How does a binder grip a helical surface where acidic and basic side chains crowd together beside a nonpolar patch? A charge that attracts one residue can repel its neighbor, and covering either means displacing water. This is the problem a nanobody faces on an endoribonuclease L-PSP family protein from Alphaproteobacteria.

Target: MTNGRGLSPPFFVEGIMTITRIHSGGPYETKVGYCRAVVAGGFVHVAGTVGEGETVEDQCRAALETVRSALDRAGTSLANAVRVTYYLPDRAEFEPCWPILAAAFGDDPPAATMIECGLIDPKYRIEIEVTALAG

Starting nanobody: QVQLQESGGGLEQPGGSLRLSCATSGVTFGIRTIGWYRQAPGKQRELVATFDGDYRAAYADFVEGRFTISRDNAKNTVYLQMNGLRPEDTAVYYCHAWTFDDDTGKSESYWGQGTQVTVSS

The two are predicted to dock like this:
């Protein structure tokens, strides 16, 4: 069975060749076919994330906490974020979030994009999508 | 559940300084952000400075480097050092704490009573 292959070195890099999916248990994950985050190829891709709250600032805070939780479960953190995209129905609501975002990302900010667009439910005022280096 | 008590407001001249204090008490372990908002008469309340748990402090653009948020965890107190005060800084300043429960996803905002800052012209 293992002609030469059974004697293969212990350097099988199984983790590099695998995809790990992190699930949050939300009702839409199975309905739509998505998960909270995917770890692959040295990166963690966090699904677009919204938060609850009466103000855009509170929604931003809540979305960031959900992203942090996903990154923590993937063994990394916001400090390793390399790309962030913000989706807001009203571009004027981005500036109120600036201090929250600056505090969250610190001295190691990711490459960033902000887009004005509709979100899946009109009650949401910000959605955040993050990609980070795997830990 | 979270109780916030501001102090340190008052009347100042342009260019003067004030230090605001916010003592926290009650059930505080869930606090994820704490900071300062202000509200001038007839205006919407606006974020001035925030301190995000173990993360860095950050400030609204209008602060322009004049204010510094800090904390003394032994005293459960957050401070706002305000330098270079301008008449447009006149407002009621509110301490704000935001809690988040990882298990339920629930969040809550808590506000102090506010402290008046007045900068004469």
């Amino acid at each position: 069975m293992t002609n030469g292959r059974g004697l293969s070195p212990p350097f099988f890099v199984e983790g590099i060749m695998t995809i790990t999916r992190i699930h949050s248990g939300g009702p839409y994950e199975t309905k739509v076919g998505y998960c909270r985050a995917v770890v692959a190829g040295g990166f963690v891709h966090v699904a677009g994330t919204v938060g609850e709250g009466e103000t855009v600032e509170d929604q931003c805070r809540a979305a960031l906490e959900t992203v942090r939780s996903a990154l923590d479960r993937a063994g990394t953190s916001l400090a390793n974020a390399v790309r962030v995209t913000y989706y807001l129905p009203d571009r004027a609501e981005f500036e109120p979030c600036w201090p929250i975002l600056a505090a969250a990302f610190g001295d190691d900010p990711p490459a960033a994009t902000m887009i004005e667009c509709g979100l899946i439910d009109p009650k949401y005022r910000i959605e955040i999508e993050v990609t980070a280096l795997a830990g | 559940q979270v109780q916030l008590q501001e102090s340190g407001g008052g009347l100042e001249q342009p260019g003067g300084s004030l230090r605001l204090s916010c003592a926290t008490s009650g059930v505080t372990f869930g606090i994820r952000t704490i900071g300062w908002y202000r509200q001038a008469p007839g205006k919407q309340r606006e974020l001035v400075a925030t301190f995000d748990g173990d993360y860095r402090a950050a400030y609204a653009d209008f602060v322009e480097g004049r204010f510094t948020i800090s904390r003394d965890n032994a005293k459960n107190t957050v401070y706002l050092q305000m330098n270079g005060l301008r008449p447009e800084d006149t407002a009621v300043y509110y301490c704000h704490a935001w809690t988040f429960d990882d298990d339920t996803g629930k969040s809550e905002s808590y506000w102090g009573q506010g402290t008046q800052v007045t900068v004469s012209s």

Numbering runs sequentially along each chain, rather than by an antibody scheme. The target's charged face includes Asp58, Arg61, Glu65 and Arg68, and its nonpolar patch includes Pro99, Ile100 and Ala103. All structures and outcomes here are computed, with nothing measured in a lab. Each round mutates the template, the best design so far, and is judged against it.

## Round 1: Asp52Lys

Asp52Lys, in CDR2, ranks far lower than the starting design. The aspartate forms a salt bridge with target Arg68 and touches Ala103, though it lies near the like-charged Glu65. The lysine variant has no reliable pose, possibly because attraction to Arg68 becomes repulsion.

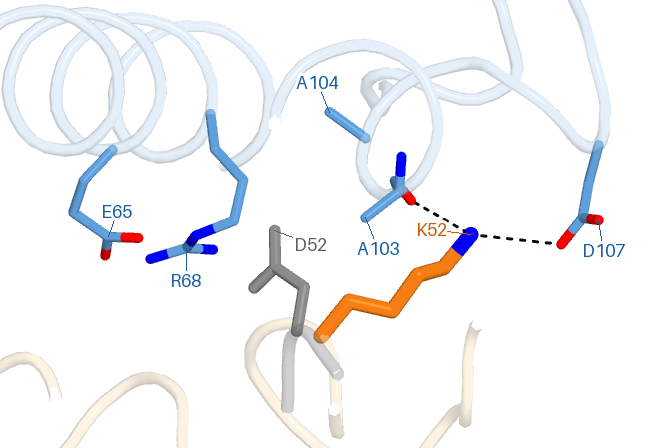
Asp52Lys, with the old side chain gray, the new one orange, and target residues including Glu65, Arg68 and Ala103 blue. Each close-up shows one of several predicted models, with close polar atoms joined by dashes; some don't hold up in repeat predictions, and the text doesn't count them.

## Round 2: Ser109Thr

With Ser109Thr in CDR3, the modelled interaction gets much weaker. Serine hydrogen-bonds to target Asp58. Threonine keeps a hydroxyl, so its added methyl may be the obstacle, but the complex is too uncertain to confirm this.

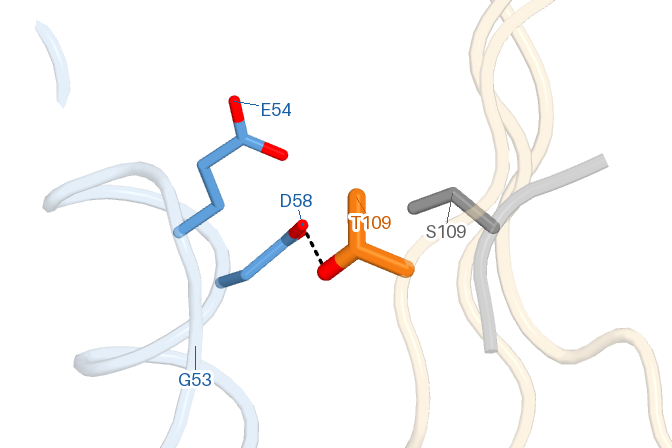
Ser109Thr beside target Glu54 and Asp58.

## Round 3: Ser107Glu

Ser107Glu, also in CDR3, gives a much poorer predicted binder. Serine only grazes target Glu52, and the variant cannot be placed with confidence. A new carboxylate may be repelled by this acidic region.

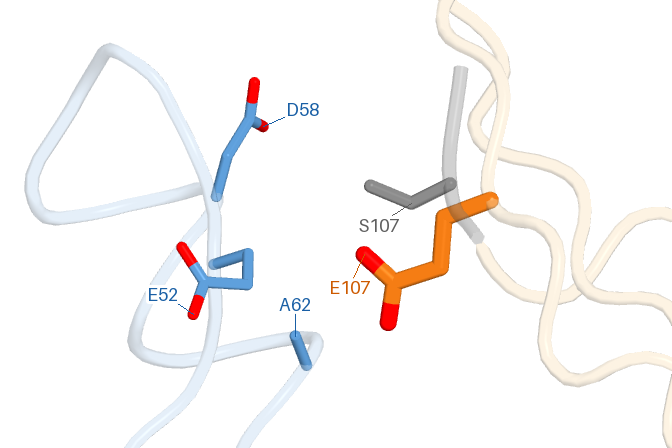
Ser107Glu laid onto the template's pose, with target Glu52, Asp58 and Ala62.

## Round 4: Ser109Glu

Ser109Glu ranks far lower. It replaces the hydrogen-bond partner of target Asp58 with a like charge, and no dependable pose emerges. Taken with the threonine result, this suggests that serine's small size and hydroxyl suit the spot.

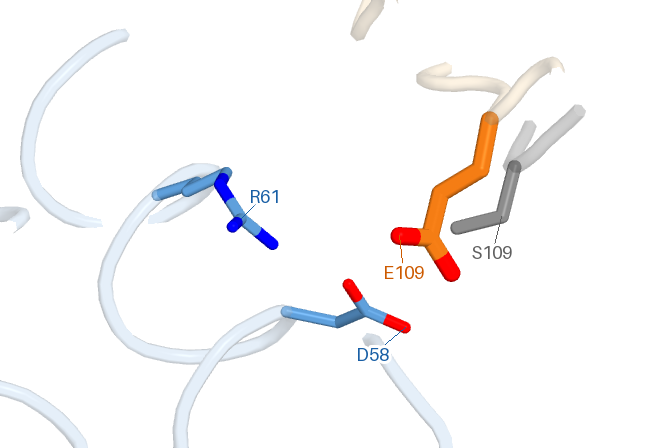
Ser109Glu with target Asp58 and Arg61.

## Round 5: Arg56Asn

Arg56Asn, in CDR2, is a better predicted binder and becomes the template. Arginine rests against target Gly106, whereas asparagine sits on Ala103 and hydrogen-bonds to its backbone. Binder Asp52 also gains contact with target Ala104. The short amide seems well matched to the backbone near the end of this helix.

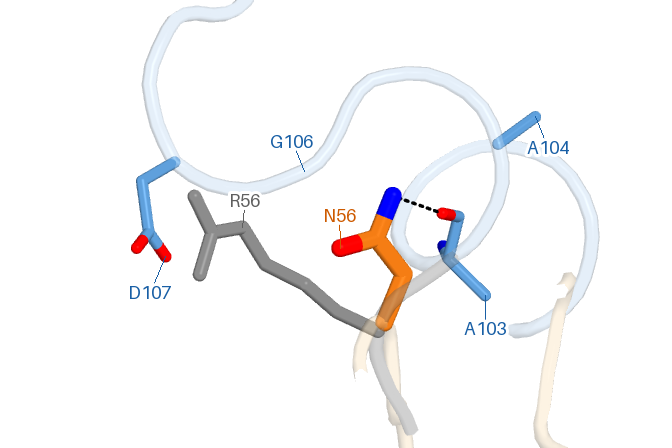
Arg56Asn with target Ala103, Ala104 and Gly106.

## Round 6: Ala57Arg

Ala57Arg, next along CDR2, ranks lower than the new template. Both side chains merely brush target Ala103, so arginine adds a charge without finding a partner. Binder Leu47 loses contact with target Ile100, which may reflect a shift in the fit.

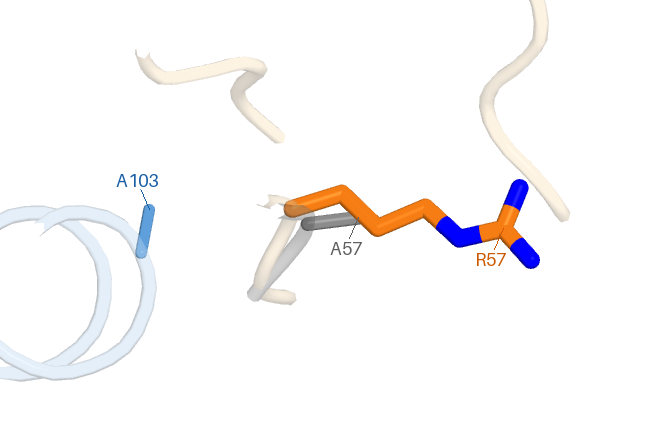
Ala57Arg beside target Ala103.

## Round 7: Arg32Glu

Arg32Glu, in CDR1, greatly weakens the modelled interaction. Arginine lies against target Glu65 and forms a salt bridge with it. The variant has no trustworthy pose, plausibly because that pair is lost and two acids would face each other.

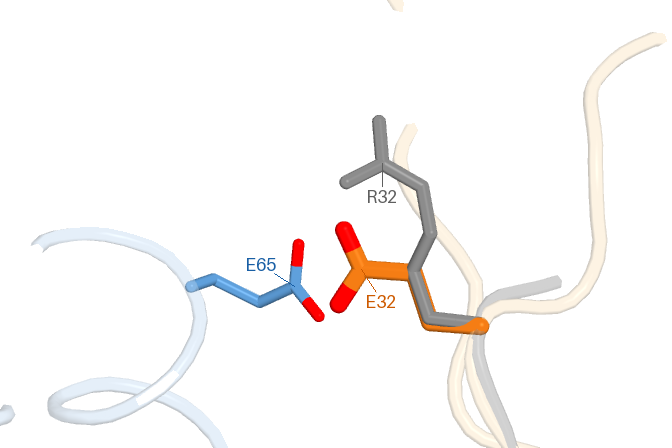
Arg32Glu laid onto the template's pose, with target Glu65.

## Round 8: Asn56Gln

Asn56Gln is a far poorer predicted binder. Glutamine offers the same amide that asparagine uses on the backbone of target Ala103, one methylene farther out. That extra length may spoil the geometry, although the variant's placement is uncertain.

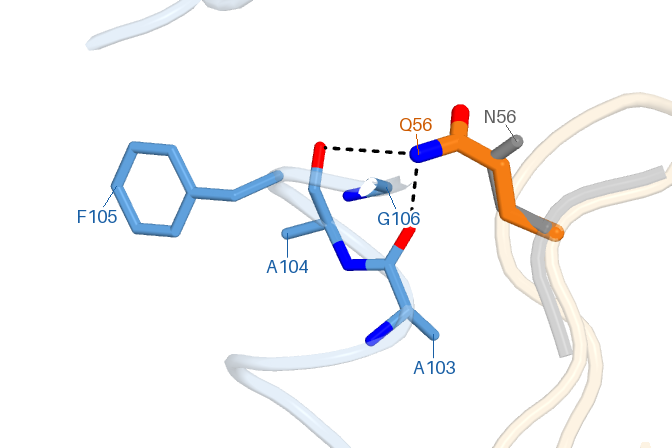
Asn56Gln with target Ala103, Ala104 and Gly106.

## Round 9: Tyr59Gln

The CDR2 mutation Tyr59Gln ranks far lower. Tyrosine makes only glancing contact with target Pro99, and the variant yields no reliable complex, so the contacts do not explain the drop. Perhaps the ring supports the nanobody's own structure.

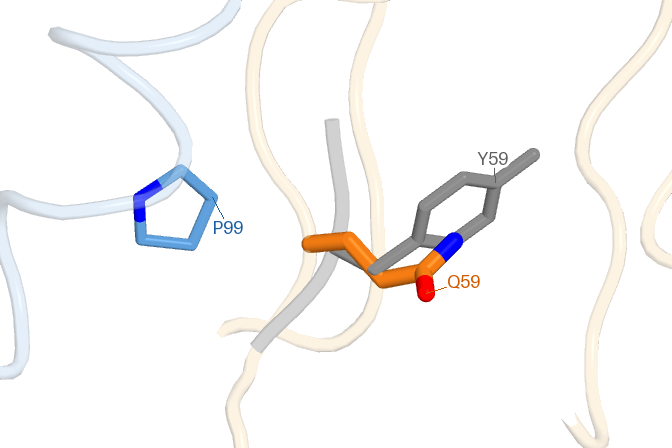
Tyr59Gln laid onto the template's pose, with target Pro99.

## Round 10: Asn56Glu

The modelled interaction gets much weaker with Asn56Glu. No convincing pose is found, but chemistry suggests a reason: glutamate is longer than asparagine and cannot donate a hydrogen bond to the backbone of target Ala103.

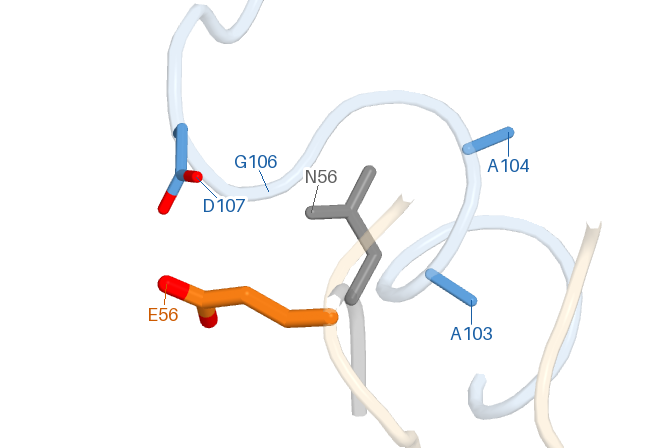
Asn56Glu with target Ala103, Gly106 and Asp107.

## Round 11: Asp52Trp

Asp52Trp is a far better predicted binder and joins Asn56 in the template. The position gives up its salt bridge with target Arg68 but also sheds the like charge beside Glu65. Tryptophan keeps the contacts with target Ala103 and Ala104 and extends to Arg61, Leu64, Glu65 and Ile100.

The broad indole probably helps by burying surface across both helices. Meanwhile, binder Asp102 takes over the pairing with target Arg68, which may offset binder Arg32 now lying near that same positive charge.

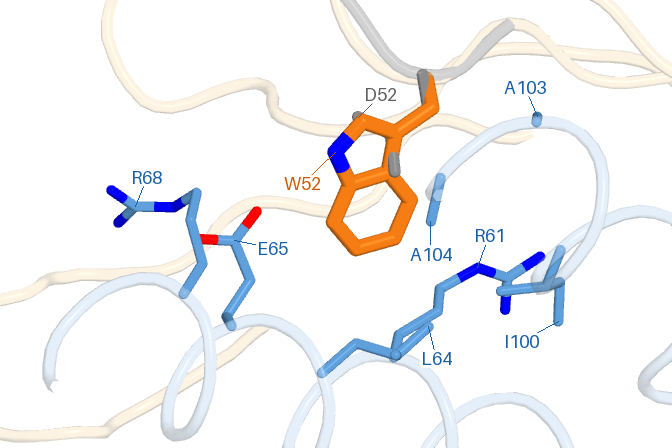
Asp52Trp among target Arg61, Leu64, Glu65, Arg68, Ile100, Ala103 and Ala104.

## Round 12: Asp102Glu

Asp102Glu, in CDR3, ranks lower than this template. Either acid pairs with target Arg68 and sits near Glu65, so the contacts leave the difference unexplained. The longer side chain may cost more to hold in place.

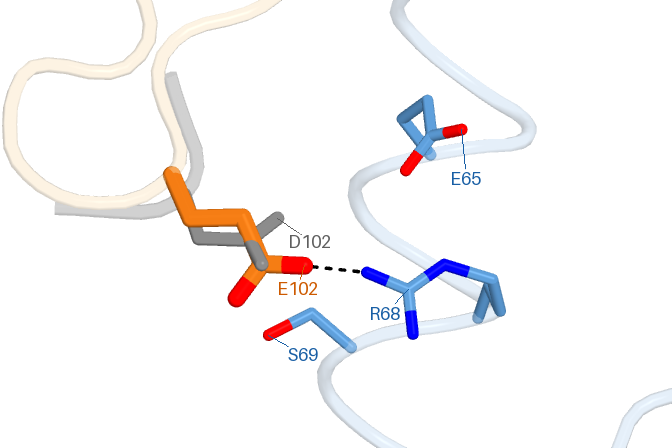
Asp102Glu with target Glu65, Arg68 and Ser69.

## Round 13: Asp102Asn

Asp102Asn makes the modelled interaction far weaker. The neutral amide loses the salt bridge to target Arg68 and only skims Glu65 and Ser69. Since the size hardly changes, the bridge appears to be worth more than relief from Glu65's repulsion.

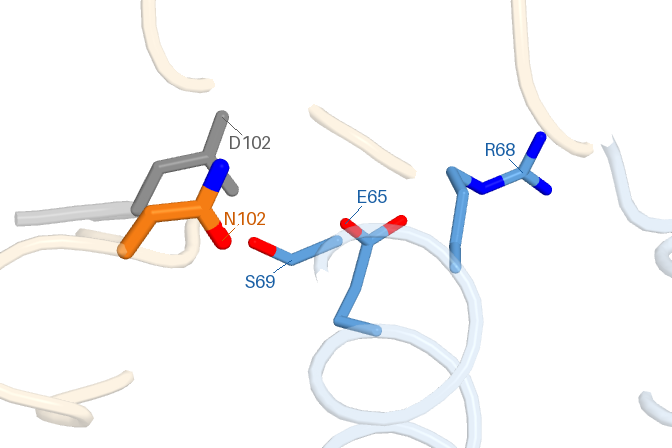
Asp102Asn beside target Glu65, Arg68 and Ser69.

## Round 14: Ala58Ser

Ala58Ser, in CDR2, gives a poorer predicted binder. Serine retains alanine's contacts with target Pro99, Ala102 and Ala103 and even adds a hydrogen bond to the Pro99 backbone. In this nonpolar patch, the bond may not repay the cost of stripping water from a hydroxyl.

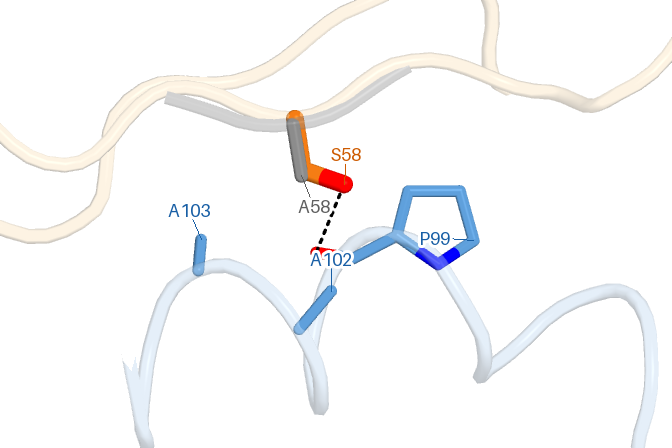
Ala58Ser with target Pro99, Ala102 and Ala103.

## Round 15: Arg32Gly

Arg32Gly ranks far lower. Glycine removes the like charge near target Arg68, but also the side chain that pairs with Glu65, and the pose becomes uncertain. Both mutations at this position point to that pairing, though glycine may also loosen CDR1.

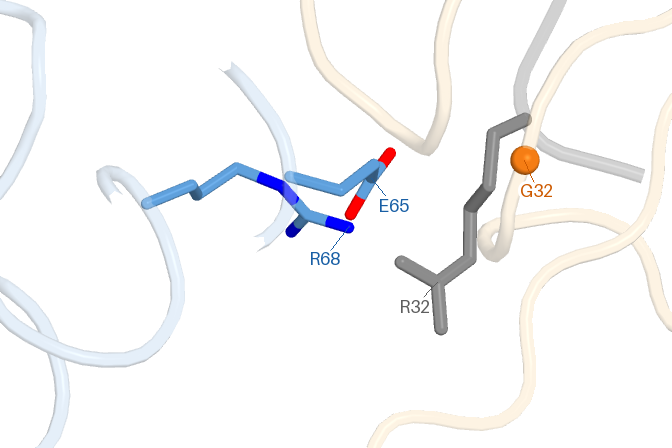
Arg32Gly with target Glu65 and Arg68.

## Round 16: Asp102Leu

Asp102Leu is a much poorer predicted binder. Leucine trades the bridge to target Arg68 for contact with Ser69. Binder Trp52 gains a hydrogen bond to target Glu65 and contact with Arg68, but binder Thr33 loses its hydrogen bond to target Arg61. Binder Leu47 and Thr50 also part from target Ile100 and Pro99, respectively, suggesting that the acid helps seat the whole nanobody.

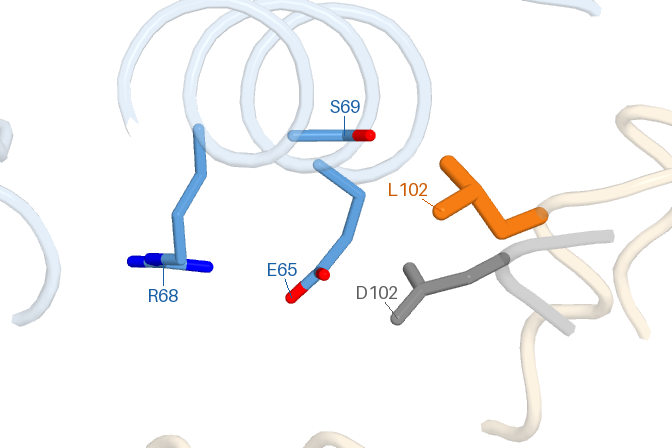
Asp102Leu with target Glu65, Arg68 and Ser69.

## Round 17: Asn56Lys

With Asn56Lys, the modelled interaction weakens sharply. Lysine forms a salt bridge with target Asp107 but gives up the hydrogen bond and packing at Ala103. Binder Thr33, Leu47 and Thr50 lose the same contacts as in the previous round. The new ion pair apparently cannot make up for those losses.

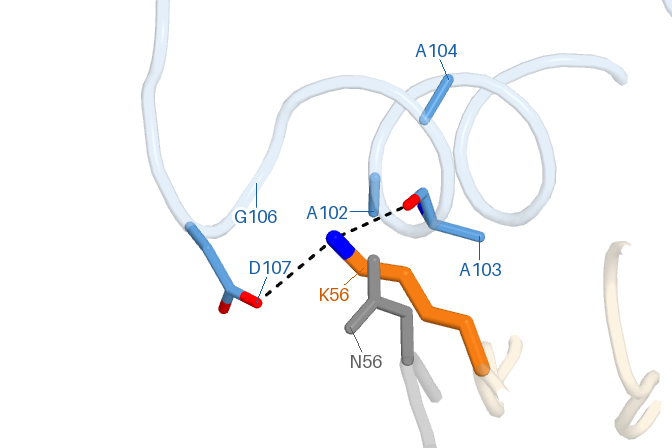
Asn56Lys with target Ala103, Gly106 and Asp107.

## Round 18: Trp98Phe

Trp98Phe, in the binder's CDR3, ranks higher and is kept. Both rings lie against target Arg61 and Ala62, but phenylalanine touches Asp58 instead of Glu65. Binder Arg32, Trp52 and His96 gain contacts with target Arg68, Leu78 and Arg61, respectively, and binder Asp102 is no longer close to target Glu65.

In exchange, binder Trp52 leaves target Arg61 and binder Phe100 leaves target Ala62. The smaller ring may let its neighbors settle more favorably, though no single contact can be credited.

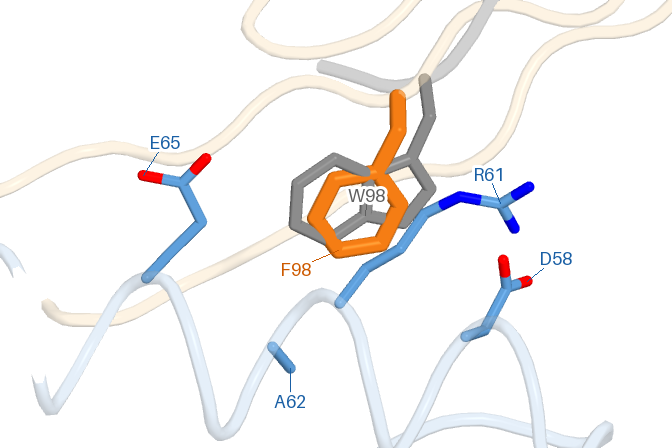
Binder Trp98Phe with target Asp58, Arg61, Ala62 and Glu65.

## What the predictions favor

The best design overall is Arg56Asn + Asp52Trp + Trp98Phe. It ranks far above the start, and its interface is predicted with confidence.

Final nanobody: QVQLQESGGGLEQPGGSLRLSCATSGVTFGIRTIGWYRQAPGKQRELVATFWGDYNAAYADFVEGRFTISRDNAKNTVYLQMNGLRPEDTAVYYCHAFTFDDDTGKSESYWGQGTQVTVSS

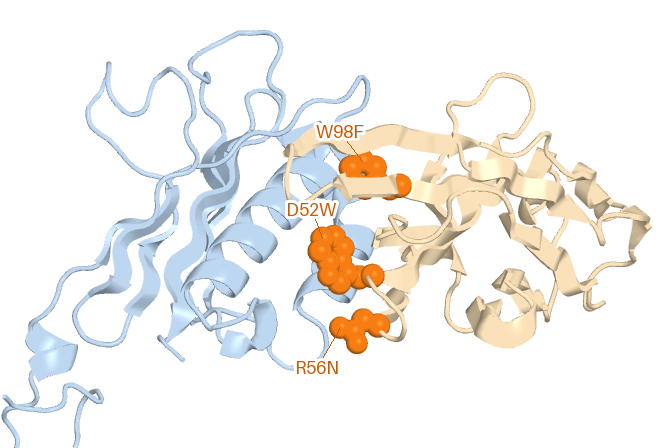
The final complex, with the target pale blue, the binder pale orange and the side chains that differ from the start as orange spheres.

On the nonpolar patch, the predictions favor a CDR2 with a large aromatic at position 52, reaching target Leu64, Leu78 and Ile100. Beside it belong a small nonpolar residue at 58 and the short amide of Asn56, bonded to the backbone of target Ala103. Binder Leu47 and Thr50 extend this packing, though neither is varied here.

On the charged face, they favor binder Arg32 opposite target Glu65, Asp102 opposite target Arg68, and Ser109 at target Asp58, with phenylalanine preferred to tryptophan at binder position 98. Binder Thr33 and Tyr37, also untested, hydrogen-bond to target Arg61.

The predictions argue against removing or reversing the charges at binder positions 32 and 102, enlarging the side chains at 56, 102 or 109, adding a hydroxyl at 58, or placing glutamate at 107 or 109. Even Ala57 and Tyr59, which hardly meet the target, are preferred to the replacements tried. A new hydrogen bond or salt bridge is not enough by itself: the side chain also has to suit its surroundings in size and polarity.